# Designing a minibinder for the acetolactate synthase small subunit

A protein surface that mixes nonpolar and charged side chains poses a chemical problem. Covering the nonpolar groups releases water favorably, but stripping water from a charge is costly unless a partner replaces it. The target here, the small subunit of a bacterial acetolactate synthase, presents such a surface to a 91-residue minibinder.

Target sequence: MRHTISILIANEFGELSRVVGLFSGRGFNIESLCVAETLDRSVSRITLVTSGNDQIIEQIVKQLRKLVRVVRVTDVTRIKHIEREMALINVAAGTGPARQEVLSLVNVFRAKVVDISHDGLIIEASGTQEKVEAFINLLRPFGIREIVRTGKVAMGRLSSRSVAQLQEGRAPQAEGPEQEVEEPAYES

Starting binder sequence: GFRFLALFPDPDGEYVFVFMLTVPDEQGRPRSYIVHTRVPADIEDDDEILERSARQAEAIQRRKSGGRYAAPAFTPPLLAELYPALRRLRR

Computed backbone of the complex, before any changes:
């Protein structure tokens, strides 16, 4: 099963390498990894997508929490969250009927044509992983020359930021490393 | 008729059904269109989701044919594709 893991890590030299090294060294799967600074420039968020059974995922989370510079590890897969991915897709749809069909798909998926020539289109698509994958699959018959994907980002829904989840942001250090958020009322 | 192409959840909280619609033009020649329907994803009853999509699809069919063609949008073979697809998405 695919899991989305959110990792807050101190933004120091070499810390991303330790996360990746943990996965490669133990043979854990990395389907995608997206990294950017948070509002706190000293802390970065890694959004990592991996596949495994519950035992493998539990092991991954435990190992990540042992890393000294890791501030928080949250498996957001089963809590209410929003996720997005963006893709750029180079499609060999020259002028003619094929281009019109591709443009109809662009409209349906609310994608954007970001470059055009007489022999092809580059299309920007964003949304859930399911939406982006469905779009790519419908484009395959027209000929895809290249796909460039960002990987997934994820954020808990506002309804998951209930009183319990706001208190987690102020939670005492007695809980230790970041715990999985279970409460549905985490969204506001 | 309608041929099922894709089903995906939209960020606006809707399911988006994508079809190829083929209807005759004024001269009886087949014309094909990529069309879609949108149904709120917070509807729990799969039958209601598909019924709402069917009503939208039938309206599109009437519009694209100028009212010259009227048939049930979702045939039994099409429903046999749609129900499993919807259940996989909700899993």
């Amino acid at each position: 099963m695919r899991h989305t893991i959110s990792i807050l890590i101190a933004n120091e030299f070499g810390e991303l390498s330790r996360v990746v090294g943990l996965f490669s060294g133990r043979g854990f799967n990395i389907e995608s990894l997206c990294v950017a600074e948070t509002l706190d420039r000293s802390v970065s968020r890694i959004t990592l997508v991996t596949s495994g059974n519950d035992q493998i995922i539990e092991q991954i989370v435990k190992q990540l929490r042992k890393l000294v510079r890791v501030v928080r590890v949250t498996d957001v897969t089963r809590i209410k969250h929003i996720e997005r991915e963006m893709a750029l897709i180079n499609v060999a749809a020259g002028t003619g009927p094929a281009r019109q069909e591709v443009l109809s798909l662009v409209n349906v998926f609310r994608a954007k044509v970001v470059d055009i020539s007489h022999d092809g289109l580059i299309i920007e698509a964003s949304g859930t992983q399911e939406k982006v994958e469905a779009f790519i699959n419908l484009l395959r018959p027209f000929g895809i020359r290249e796909i460039v994907r960002t990987g997934k980002v994820a954020m808990g829904r506002l309804s998951s930021r209930s009183v319990a989840q706001l208190q987690e942001g102020r939670a005492p250090q007695a809980e230790g490393p970041e715990q999985e958020v279970e409460e549905p009322a985490y969204e506001s | 008729g309608f041929r099922f192409l894709a089903l995906f959840p939209d960020p606006d909280g809707e399911y988006v059904f994508v079809f190829m619609l083929t209807v005759p033009d004024e001269q009886g020649r087949p014309r094909s269109y990529i069309v879609h329907t949108r149904v709120p994803a917070d509807i729990e009853d799969d039958d209601e989701i598909l019924e709402r999509s069917a009503r939208q699809a039938e309206a599109i069919q009437r519009r694209k044919s100028g009212g010259r063609y009227a048939a049930p949008a979702f045939t039994p073979p099409l429903l046999a594709e749609l129900y499993p697809a919807l259940r996989r998405l909700r899993r």

Every structure and outcome here is computed, and none has been measured in the laboratory. Each mutant is made from the best design so far and compared with it. Substitutions always refer to the binder.

## The binder's first and second strands

What does F8R, in the first strand, do to the starting design?

Prediction: The mutant scores about level with the start, which stays in place. Neither design settles into a reliable pose on the target, so no contacts can be compared. Trading an aromatic ring for a positive charge therefore says little here about what position 8 needs.

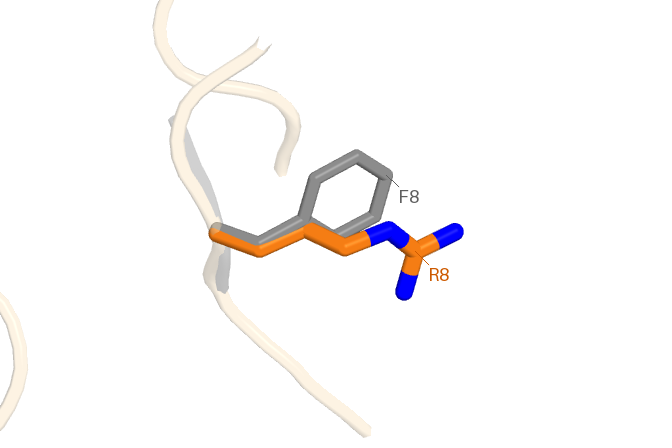
F8R, with the old binder laid onto the new pose, the old side chain gray and the new one orange; target residues, blue in close-ups, are too distant to be drawn. Only one of the repeated predictions is pictured each time, with dashes for its possible hydrogen bonds; some don't hold up in repeat predictions, and the text doesn't count them.

How does M20R, in the second strand, compare?

Prediction: It scores above the start and becomes the best design so far. With methionine the binder has no dependable placement, whereas the mutant docks with R20 forming a salt bridge to target E101. Arginine is long and flexible like methionine but ends in a positive group, and pairing it with a carboxylate on a target helix plausibly helps fix the binder's position.

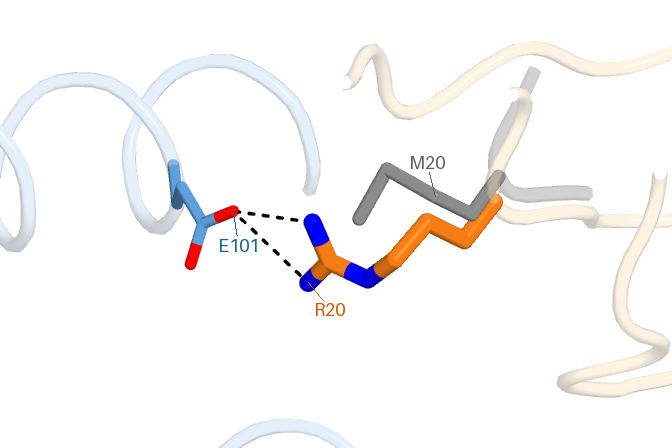
M20R, shown with target E101.

## Around the end of the first strand

What happens with D12Q, in the loop after the first strand?

Prediction: The mutant scores below the M20R design and is dropped. Binder D12 forms a salt bridge with target R110, but with glutamine the pose becomes uncertain. An amide can still make hydrogen bonds, yet it lacks the negative charge, which suggests that attraction to R110 helps hold this design in place.

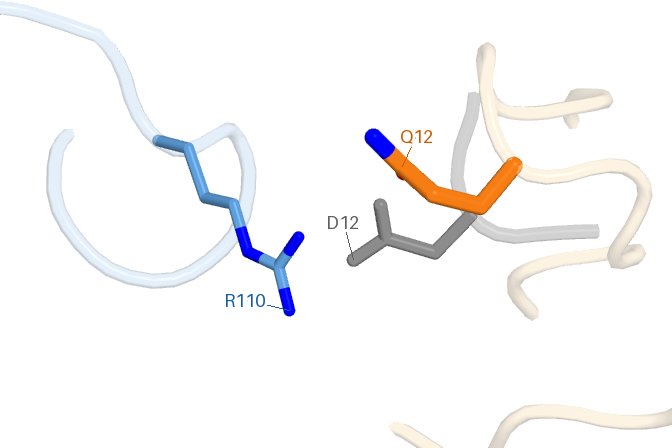
D12Q, shown with target R110.

What is the effect of P11D+Q61M, in the first strand and first helix?

Prediction: This pair scores far above the M20R design, and both substitutions are carried forward. Binder P11 merely rests against target R84, while D11 forms salt bridges with target R84 and K131. A carboxylate suits these positive neighbors in a way that proline's uncharged ring cannot. Binder position 61 makes no lasting target contact as either glutamine or methionine. The contacts point to D11 as the likelier contributor, but this mutant cannot divide the credit.

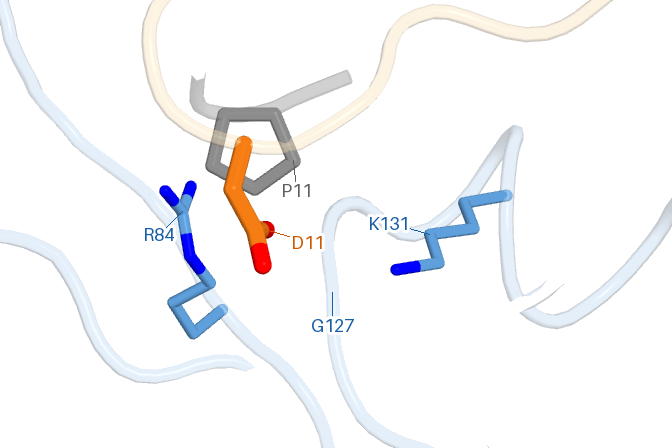
P11D, shown with target R84, G127 and K131.

How does D11Y+H36V, in the first and third strands, fare?

Prediction: It scores far below the best design so far, which remains M20R+P11D+Q61M. Tyrosine lies against target R84, but the salt bridges to R84 and K131 are gone. Binder V36 touches target V108 just as histidine does, while nearby binder I34 loses its packing against target E101, S104 and L105. Lost charge pairing and a loosened third strand could both contribute, and neither substitution can be blamed alone.

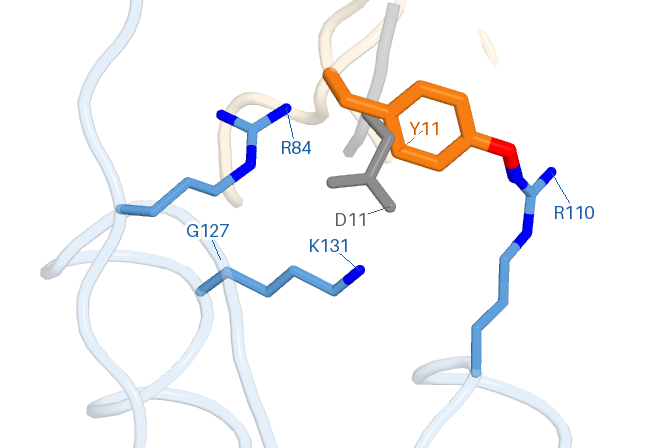
D11Y, shown with target R84, R110, G127 and K131.

## The sheet facing the target's helices

What does F8K do in the first strand?

Prediction: The mutant scores far below the best design so far and is discarded. In that design, binder F8 nestles against target F109, K131 and A134, whereas lysine leaves no reliable pose. An aromatic ring, a methyl group and the hydrocarbon stem of K131 make good surroundings for phenylalanine. A binder lysine would probably lose that fit and bring a positive charge near K131. The neutral result for F8R is compatible with this, since the starting design has no settled pose to lose.

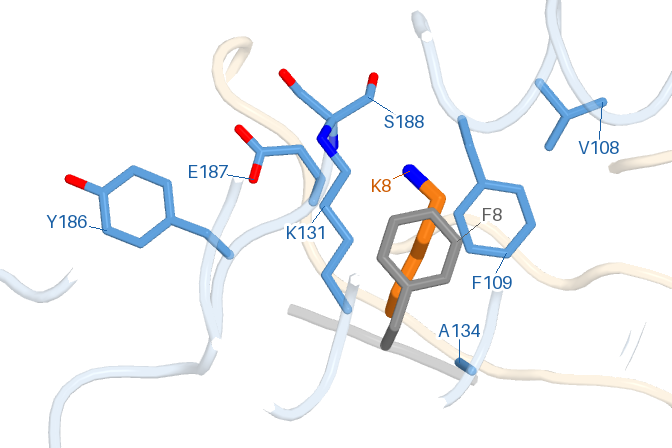
F8K, shown with target residues including V108, F109, K131 and A134.

Where does I34Q, in the third strand, leave the design?

Prediction: It scores below the best design so far, so isoleucine stays. Binder I34 packs against target E101, S104 and L105. Glutamine keeps the L105 contact and makes a hydrogen bond to S104, but it no longer touches E101, and binder V18 loses contact with target V108. The new hydrogen bond apparently fails to repay the lost packing, perhaps because an amide already bonds well with water.

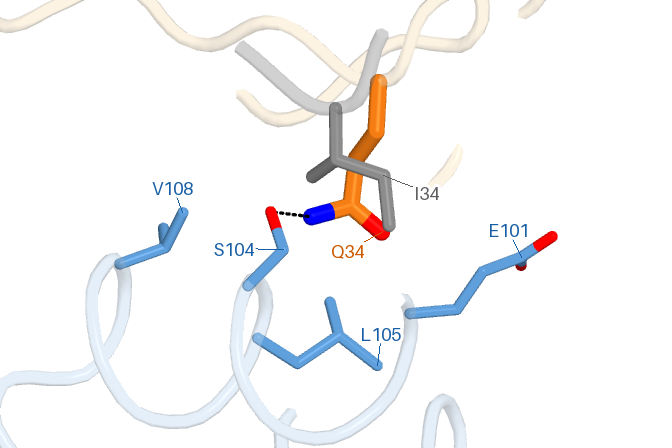
I34Q, shown with target E101, S104, L105 and V108.

## Around target R110 and K131

What follows from E14F+R38M, in the second and third strands?

Prediction: Together they score far below the best design so far, and neither is kept. Binder E14 only grazes target R110. Binder R38 sits near that same positive residue, but it also donates a hydrogen bond to the backbone of target V108. Neither F14 nor M38 holds a steady target contact, and the binder shifts. Any relief from charge repulsion seems to be outweighed, possibly by the loss of the backbone bond, though the paired substitutions leave the cause open.

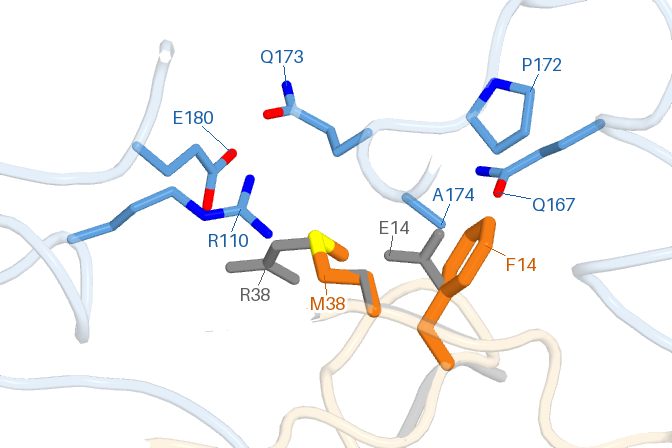
E14F+R38M, with the old binder laid onto the new pose, shown with target R110, Q167, P172, Q173, A174 and E180.

How does the first strand respond to F8D+D10E?

Prediction: The mutant scores far below the best design so far and is set aside. Before the change, binder F8 packs against target F109, K131 and A134, and binder D10 both leans on K131 and forms a salt bridge with it. Afterward there is no trustworthy pose. D10E preserves the charge and adds length, whereas F8D puts a carboxylate in largely nonpolar surroundings. F8D is thus the stronger suspect, although its effect is not isolated.

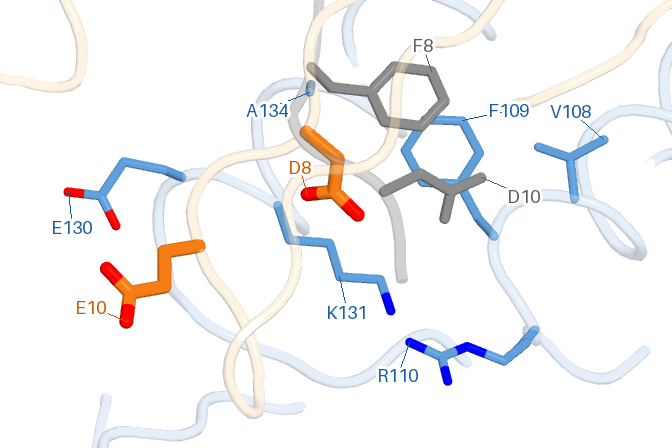
F8D+D10E, shown with target V108, F109, R110, E130, K131 and A134.

What about D10Y, in the same strand?

Prediction: Tyrosine scores far below aspartate here, so D10 stays. The packing and salt bridge with target K131 give way to a shifted pose, in which Y10 lies against target R110 and hydrogen-bonds to the backbone of target V108. Binder D11 also loses its bridge to K131, and binder P9 leaves target T128 and E130. The short acidic side chain appears to keep this whole stretch aligned, and the new contacts do not make up for it.

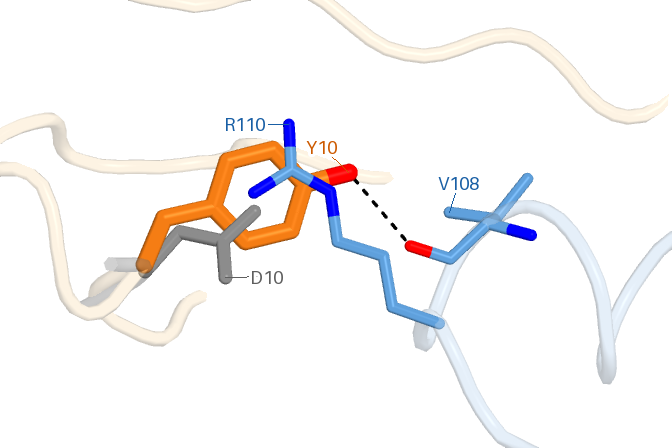
D10Y, with the old binder laid onto the new pose, shown with target V108 and R110.

## Across the binder's sheet

What comes of A6S+H36D, in the first and third strands?

Prediction: The mutant scores about level with the best design so far and is not adopted. Binder position 6 touches target L138 as either alanine or serine, and binder position 36 touches target V108 as either histidine or aspartate. Binder P9 loses contact with target T128. Both substituted positions seem to tolerate these polar replacements, although opposing effects could also be cancelling.

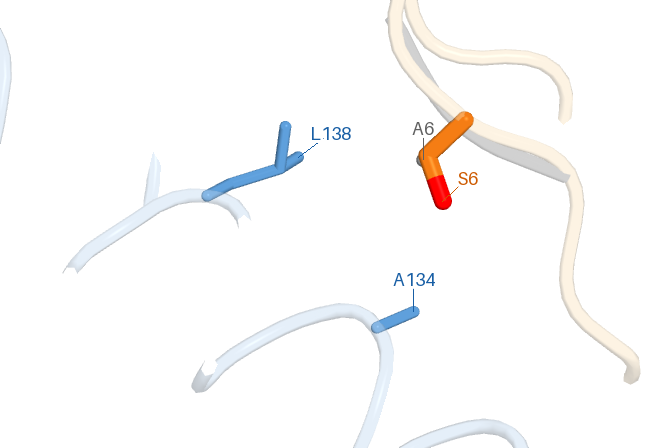
A6S, shown with target A134 and L138.

How does E14F, in the second strand, fare alone?

Prediction: It scores below the best design so far and is not kept. Binder E14 brushes target R110, while F14 finds no lasting partner. Elsewhere, binder R38 loses its hydrogen bond to the backbone of target V108, and binder P9 parts from target T128. Glutamate may act indirectly, by offsetting the positive charges of binder R38 and target R110. The larger drop for E14F+R38M suggests that replacing R38 adds a cost of its own.

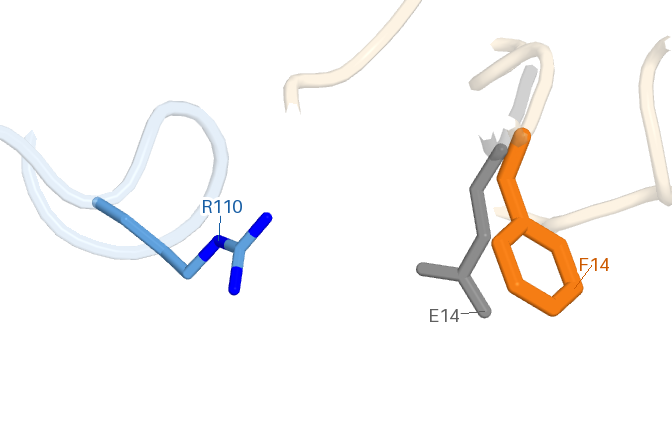
E14F, shown with target R110.

## Side chains along the first strand

What is the result of D11A?

Prediction: Alanine scores below aspartate, which is retained. The salt bridges to target R84 and K131 disappear, A11 makes only glancing contact with R84, and the pose moves. Because this substitution comes alone, it shows that D11 itself matters to the prediction. Proline, tyrosine and alanine all lack its negative charge, which is probably the useful feature.

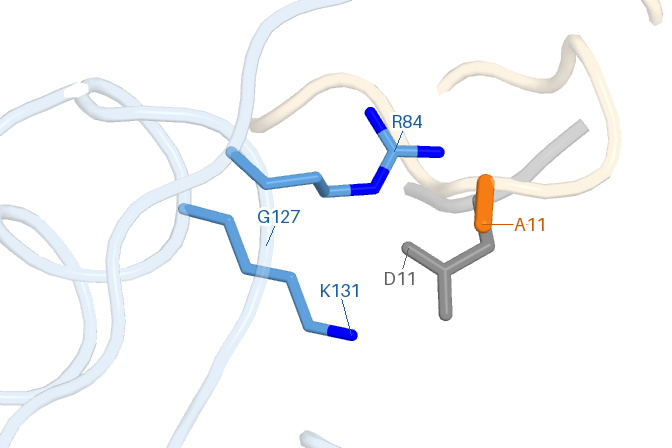
D11A, shown with target R84, G127 and K131.

How does F8V compare?

Prediction: The mutant scores far below the best design so far, so F8 stays. Where phenylalanine packs against target F109, K131 and A134, valine only just reaches F109 and A134. Binder V18 gains contact with target F109, while binder P9 loses target T128. Being nonpolar is apparently not enough at position 8, which seems to need the reach and broad face of the ring.

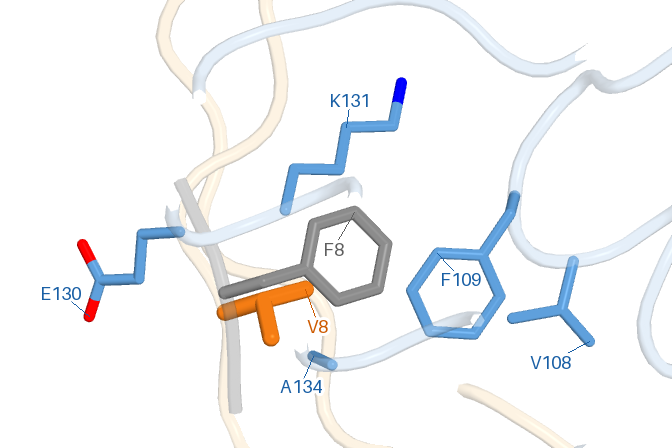
F8V, shown with target V108, F109, E130, K131 and A134.

What does F8V+I34L do, across the first and third strands?

Prediction: This combination scores far below the best design so far and is dropped. Binder V8 packs against target F109 and K131 but lacks the ring's contact with A134. Binder L34 keeps isoleucine's contacts with target S104 and L105 but loses E101. Binder V18 trades target V108 for F109, and binder P9 leaves target T128 and E130. Since F8V alone causes a large drop, the effect of I34L is unclear, beyond its failure to rescue the design.

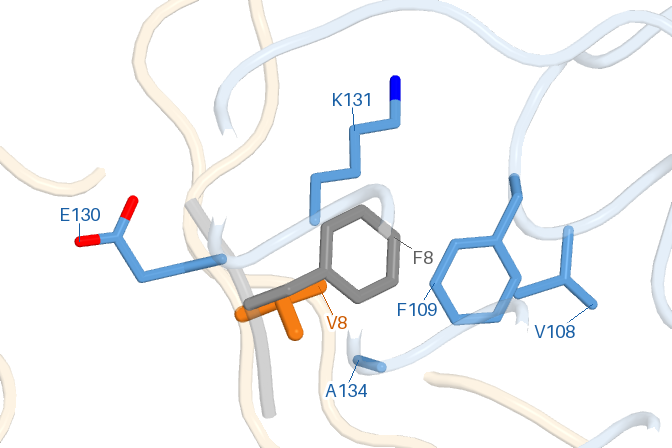
F8V within F8V+I34L, shown with target V108, F109, E130, K131 and A134.

## The interface as a whole

The best design overall is M20R+P11D+Q61M. It scores far above the start, and its interface is predicted with confidence.

Final binder sequence: GFRFLALFPDDDGEYVFVFRLTVPDEQGRPRSYIVHTRVPADIEDDDEILERSARQAEAIMRRKSGGRYAAPAFTPPLLAELYPALRRLRR

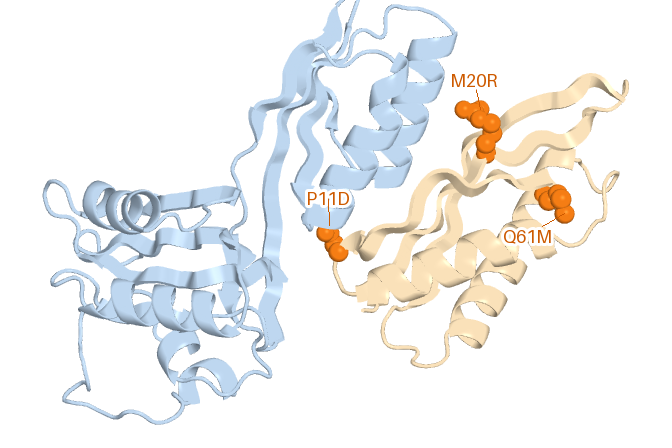
The whole final complex, with the target pale blue, the binder pale orange and the side chains of M20R+P11D+Q61M as orange spheres.

The predictions favor a binder sheet that lays nonpolar side chains against the target's helices. Binder position 8 is best served by a large aromatic ring against target F109, K131 and A134, and position 34 by a branched hydrocarbon against target E101, S104 and L105. Further packing comes from binder L5 and A6 on target L138, binder V18 and H36 on target V108, binder P9 on target T128 and E130, and binder L89 on target E130. Of these supporting positions, only 6 and 36 are varied, and they appear to allow some latitude.

Around that packing, the predictions favor complementary charges: aspartates at binder positions 10 and 11 for the target's K131 and R84 patch, and arginine at 20 for target E101. They also favor keeping binder R38 for its backbone hydrogen bond, along with acidic residues at 12 and 14, though the evidence for D12 comes from an earlier design. Binder M61 has no demonstrated role. The substitutions to avoid, on these predictions, are those that shrink or charge position 8, make position 34 polar, or exchange the acidic side chains for neutral ones, even when a new hydrogen bond appears in return.